Substitutions in a nanobody designed against a RelE/ParE family toxin

The target is an archaeal RelE/ParE family toxin from a type II toxin-antitoxin system.

Target sequence: MELVFAEHAQKELADLPPSTQALFLAHLEKIEERPQKKHMRHGIPCHVEKVTRQARIIYNTNGDRVIILHCFATHKEYEKWYNSYR

Starting nanobody, numbered sequentially along the chain: QWQLVESGGGLVQAGGSLRLSCTASGFTVSDFYTGWYRQTAGNEREWVAFILINGGTIYADSVKGRFTISRDNAKNTVYLQMNSLKPEDTAVYYCAALRTSLPDKSWGQGTPVTVSS

This is the structural model for those sequences.
């Protein structure tokens, strides 16, 4: 699989402390090797990867590409995004 | 002491190419998520490319198809091949090595790249 970042997701990753970036990179490696098949609930057309109890990667797949949509460092940021679909 | 030494920057015309090198000492580069960042006059440091421990690569959209990151484990070195360079690629380029269980790795002084139109 090929990882592709949305522009805002690139900035979200760049703004993280290096130790947190390393955690995200480890999970990006996991996603690249074996993307999830099941989408999120409530008709949201995305997958979620839990990086920590607080942190989430939001992504989707298109052919042999994995599109990284968000790199949320806090659960609050994730909930704000998630609730925009409800 | 763990060190990263960057080299290969310089002045180049638009459309040209440069190859940046990042040589590690004191640790094995393939045990880390190693990558390149750049910092422009706008003060934001943005990541450019990473090579994963499994050898997979990721690229910022602005450089995809033009830049190639690679790793030579025998030389303990990560390379960034930069082709089809544009003036907007002008920045100071930094190498970093990251791991989940360790504090931040130091950044080198960087290697400046200037792309003239």

Nothing here is measured; all structures and effects on binding are computed predictions.

The binder with R99T is predicted to be a weaker hit than the starting design, which remains the baseline. R99, in CDR3, only grazes target A22, and the threonine variant cannot be placed reliably on the target. So slight a contact does not explain the loss.

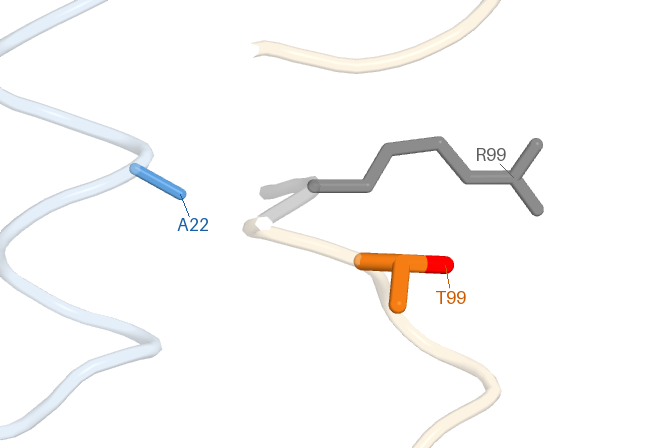
R99T near target A22, overlaid on the baseline pose, with the old side chain gray, the new one orange and the target blue. Here and below, any dashes link polar atoms that lie close in one sampled model; a bond that most other predictions lack is treated as absent in the text.

Versus the baseline, the Y33L+I53V+L98N variant is probably the weaker binder. Y33, in CDR1, lies against L25, A26 and E29 of a target helix and hydrogen bonds to E29, as does the backbone of CDR2 residue I53. L98, in CDR3, covers target P18 and A22. The variant has no dependable pose. Removing the ring or putting a polar amide on a nonpolar patch could each be costly.

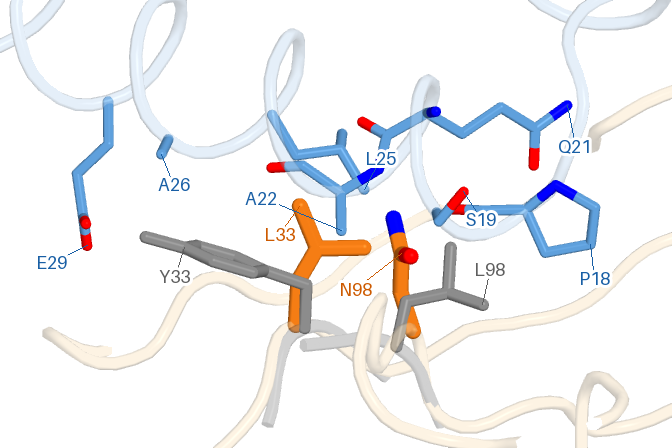
Y33L and L98N overlaid on the baseline pose, near target P18, A22, L25 and E29.

The N54S+D104G variant, set against the baseline, is a weaker predicted binder. N54, in CDR2, hydrogen bonds to target E29 and E33, while D104, in CDR3, rests on target P18. Serine has less reach and glycine has no side chain, so both sites may lose contact, but the new arrangement is uncertain.

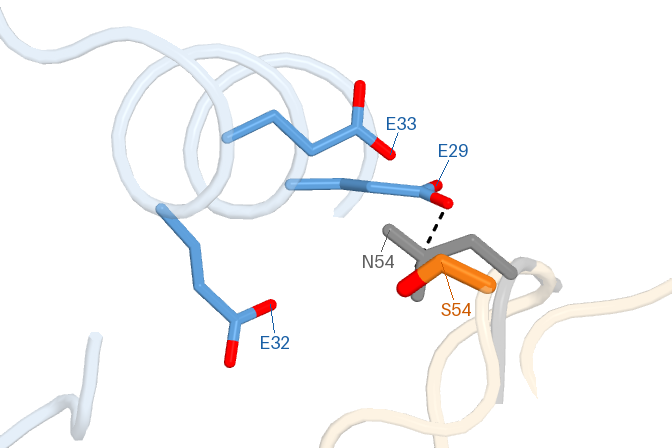
N54S beside target E29, E32 and E33.

Relative to the baseline, Y33F+F50W sharply lowers predicted affinity. Phenylalanine lacks the hydroxyl that Y33 offers to target E29, and tryptophan adds bulk where F50, in CDR2, already meets target L25. No clear binding mode emerges, so a lost hydrogen bond and crowding both remain possible causes.

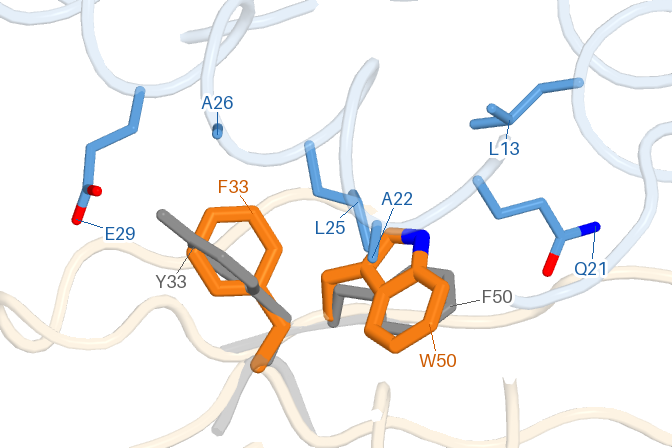
Y33F+F50W overlaid on the baseline pose, near target L25, A26 and E29.

With N54R, predicted binding improves. Arginine keeps the packing and backbone hydrogen bond to target E29, and trades the asparagine's side-chain hydrogen bonds for a salt bridge with target E33. A long, positive side chain plausibly suits this acidic stretch of helix. This design becomes the baseline.

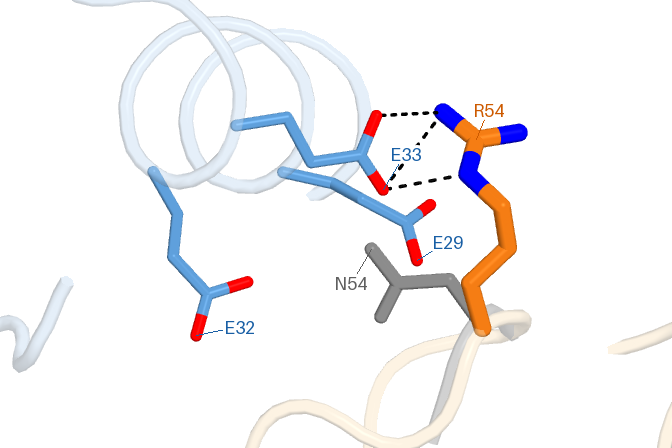
N54R beside target E29, E32 and E33.

The binder with D31E is predicted to be a hit comparable to the baseline. Neither acid at this CDR1 position makes lasting contact with the target, so the extra methylene presumably matters little. D31 is retained.

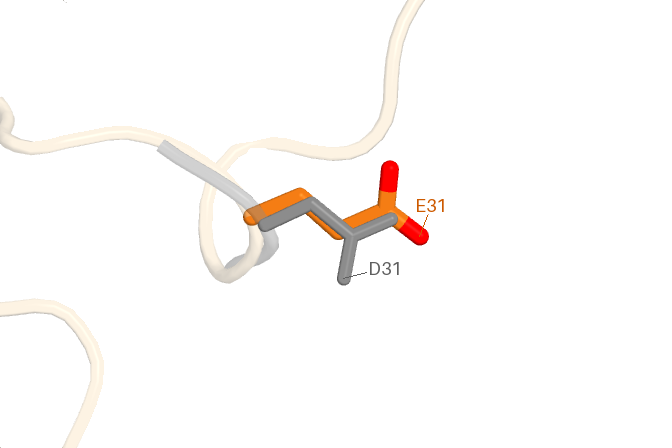
D31E, with no target residue close enough to show.

Versus the baseline, the R99M variant is probably the weaker binder. Methionine brushes target A22 just as arginine does, so the contacts again offer no explanation. Both uncharged replacements have fared worse, which may point to a role for the charge or for loop shape. R99 stays.

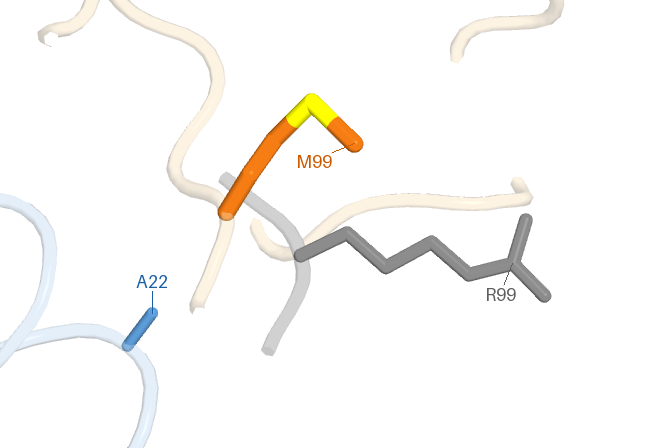
R99M near target A22.

The R54M+T100S+D104W variant, set against the baseline, is a far weaker predicted binder. Methionine cannot form the salt bridge to target E33. In CDR3, serine removes a methyl group where T100 meets target A22 and L23, and tryptophan adds a large ring where D104 now only skims target P18. The variant's placement is unresolved, and the three effects cannot be separated.

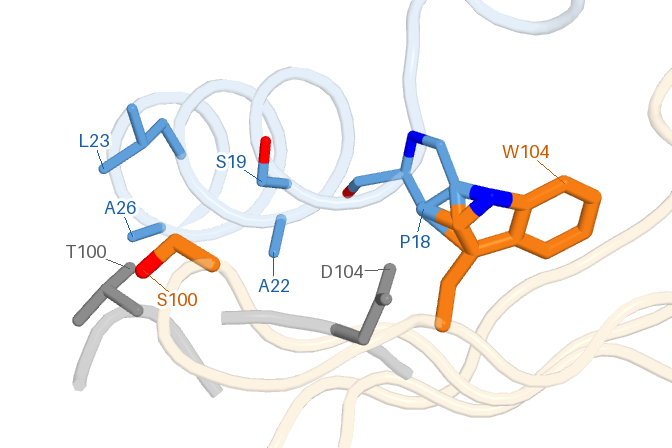
T100S and D104W near target P18, A22 and L23.

Relative to the baseline, I53K+L98T+R99I greatly lowers expected affinity. I53 bonds to target E29 through its backbone, which lysine could in principle also do. Threonine offers target P18 and A22 less nonpolar surface than L98, and replacing R99 has already been unfavorable alone. The CDR3 substitutions are therefore plausible causes, though no trustworthy pose confirms this.

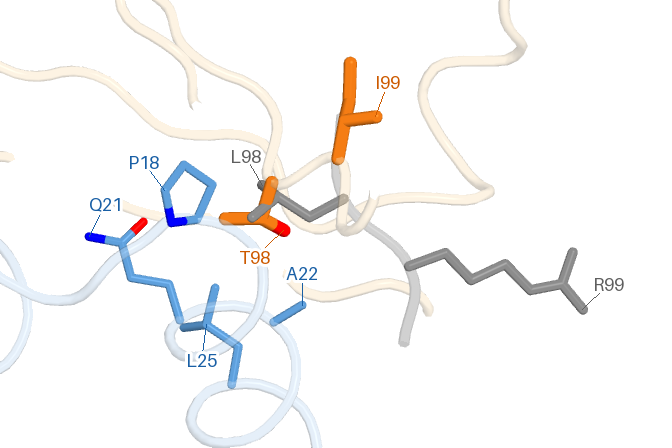
L98T and R99I near target P18, Q21, A22 and L25.

With L52F+R54S+K105A, modelled binding improves. L52, in CDR2, touches target L25 and E29; phenylalanine keeps these and also reaches L28 and E32 on the target helix and L3 on a strand. S54 gives up the salt bridge to target E33 but adds a hydrogen bond to E29. In CDR3, A105 still rests on target P18, without the lysine's hydrogen bond to Q21. The ring's wider packing may outweigh the polar losses, although this design does not isolate it. All three substitutions enter the baseline.

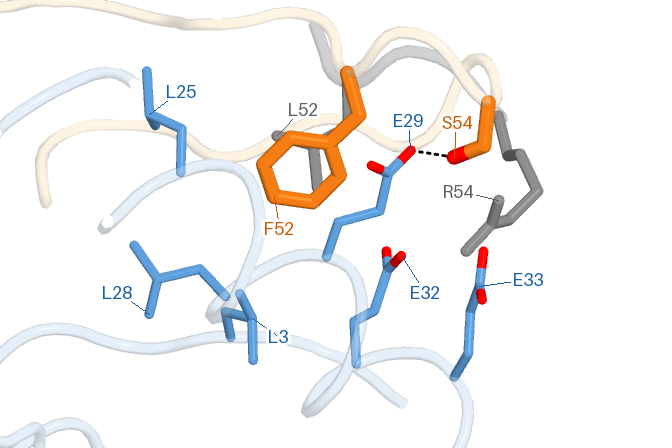
L52F and R54S among target L3, L25, L28, E29, E32 and E33.

The binder with F52Y is predicted to be a much weaker hit than the baseline. Tyrosine retains contact with target L25 and E29 but loses L3, L28 and E32, and the binder's S54 no longer packs against target E29. The added hydroxyl probably fits poorly among the leucines and displaces the ring. F52 is kept.

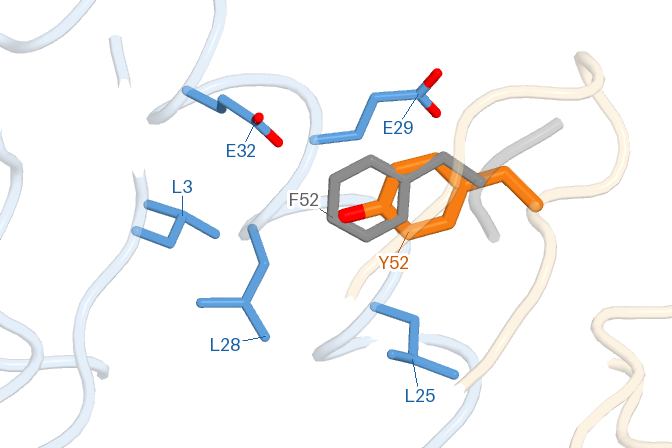
F52Y among target L3, L25, L28, E29 and E32.

Versus the baseline, the Y33A+F52Y+T100Y variant is probably by far the weaker binder. Besides repeating the unfavorable F52Y, it strips away the ring that covers target L25, A26 and E29, and enlarges the side chain facing target A22 and L23. With no settled pose, the share of each is unknown.

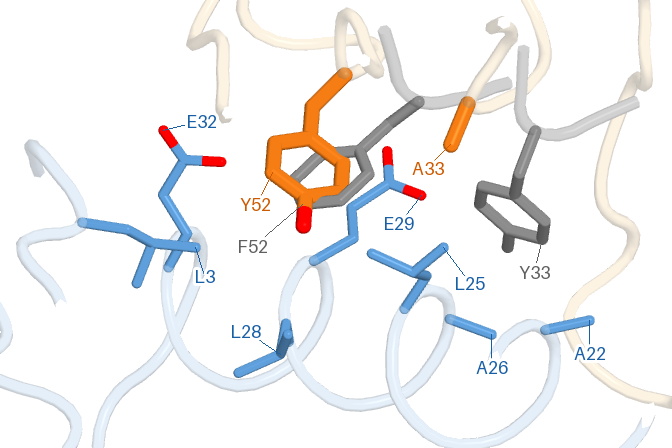
F52Y and Y33A near target L3, L25, A26, L28 and E29.

The Y33F+F52I variant, set against the baseline, is a much weaker predicted binder. F33 cannot hydrogen bond to target E29, and the shorter, branched isoleucine is unlikely to span target L3, L28 and E32 as F52 does. Both explanations are inferences, since the variant finds no convincing position on the target.

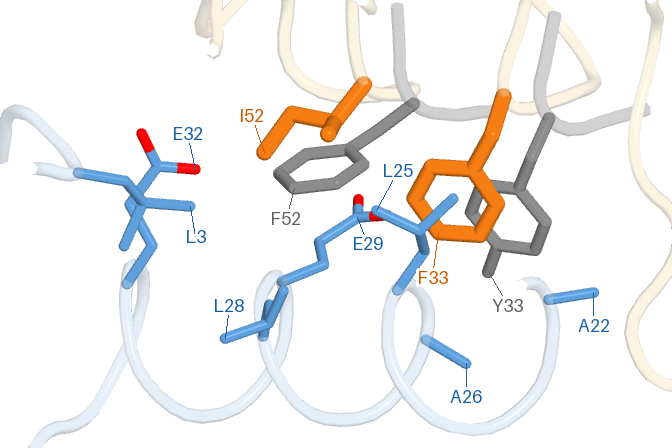
Y33F+F52I near target L3, L25, L28, E29 and E32.

Relative to the baseline, S54R+T57H raises predicted affinity. Arginine replaces the serine's side-chain hydrogen bond with salt bridges to both target E29 and E33. Nearby in CDR2, T57 scarcely reaches target E32, whereas H57 makes a backbone hydrogen bond to it. The earlier gain from N54R suggests that arginine contributes, but histidine may too. Both are carried into the new baseline.

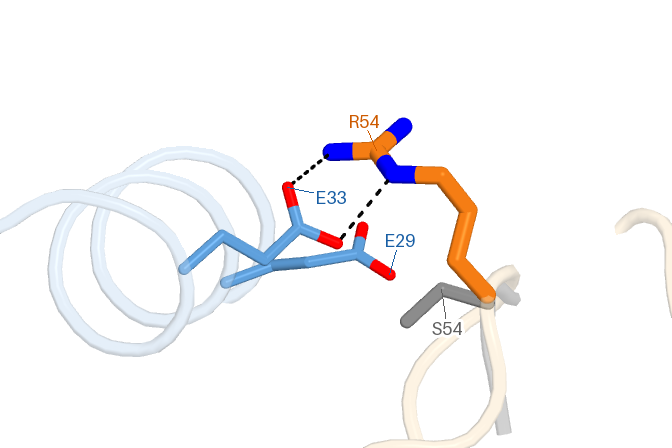
S54R beside target E29 and E33.

With Y33N+F52Y+Y59V, predicted binding suffers badly. Asparagine cannot supply the broad face that Y33 lays on target L25 and A26, and tyrosine again brings a hydroxyl to the site by target L3 and L28. Y59, in CDR2, has no persistent target contact, so any effect of valine may be indirect. The variant's own contacts cannot be assigned with confidence.

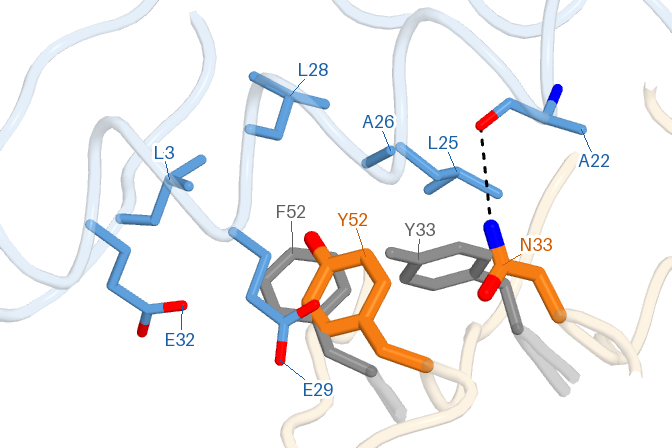
F52Y and Y33N near target L3, L25, A26, L28 and E29.

The binder with F52Y+R54K is predicted to be a far weaker hit than the baseline. Y52 sits against target L25 and E29 and gains a hydrogen bond to E32, but loses the packing on L3, L28 and E32. K54 keeps the salt bridge to target E33 while losing both the bridge and the backbone hydrogen bond to E29. The new bond apparently fails to compensate. Because F52Y alone is so unfavorable, the cost of lysine is unclear.

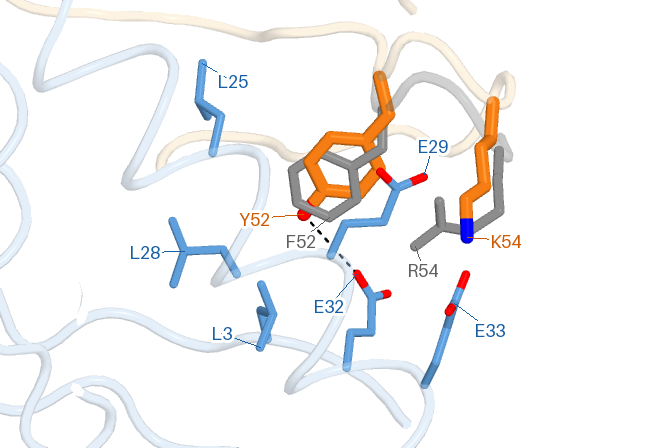
F52Y+R54K among target L3, L25, L28, E29, E32 and E33.

The best design overall carries L52F+N54R+T57H+K105A relative to the start. It is predicted to bind far better than the starting nanobody, and its interface is modelled with confidence.

Final sequence: QWQLVESGGGLVQAGGSLRLSCTASGFTVSDFYTGWYRQTAGNEREWVAFIFIRGGHIYADSVKGRFTISRDNAKNTVYLQMNSLKPEDTAVYYCAALRTSLPDASWGQGTPVTVSS

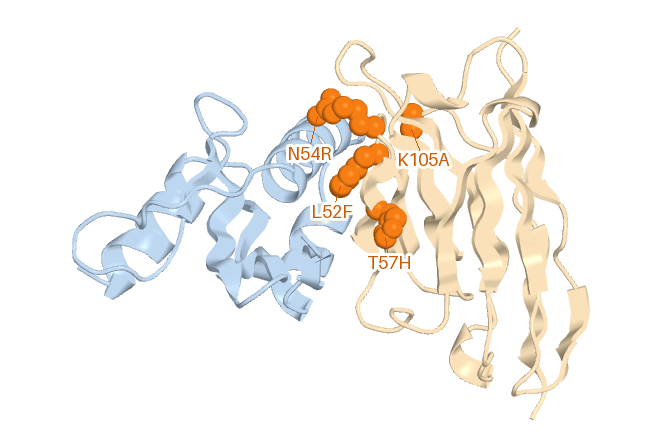
The final complex, with the target pale blue, the binder pale orange and the side chains that differ from the start as orange spheres.

The predictions favor a binder that covers the target's nonpolar helix surface and complements the glutamates beside it. In CDR2, this means phenylalanine at 52, against target L3 and L28, and arginine at 54, paired with target E29 and E33. Y33 adds packing and a hydrogen bond to target E29, while L98 and T100 cover the patch around target P18, A22 and L23. Every design that replaces one of these three fares worse, though always alongside other substitutions. Likewise, H57 and A105 are favored only as parts of combinations.

The rest of the modelled interface includes F50 on target L25 and several residues never varied: W47 on target F5, Q10, L13 and A14, I58 on target L3 and F5, Y37 hydrogen bonded to target Q21, and K64 paired with target E2. The predictions argue most clearly against tyrosine at binder position 52 and against replacing R99 with threonine or methionine, and more tentatively against losing the ring or hydroxyl of Y33 or making position 98 polar.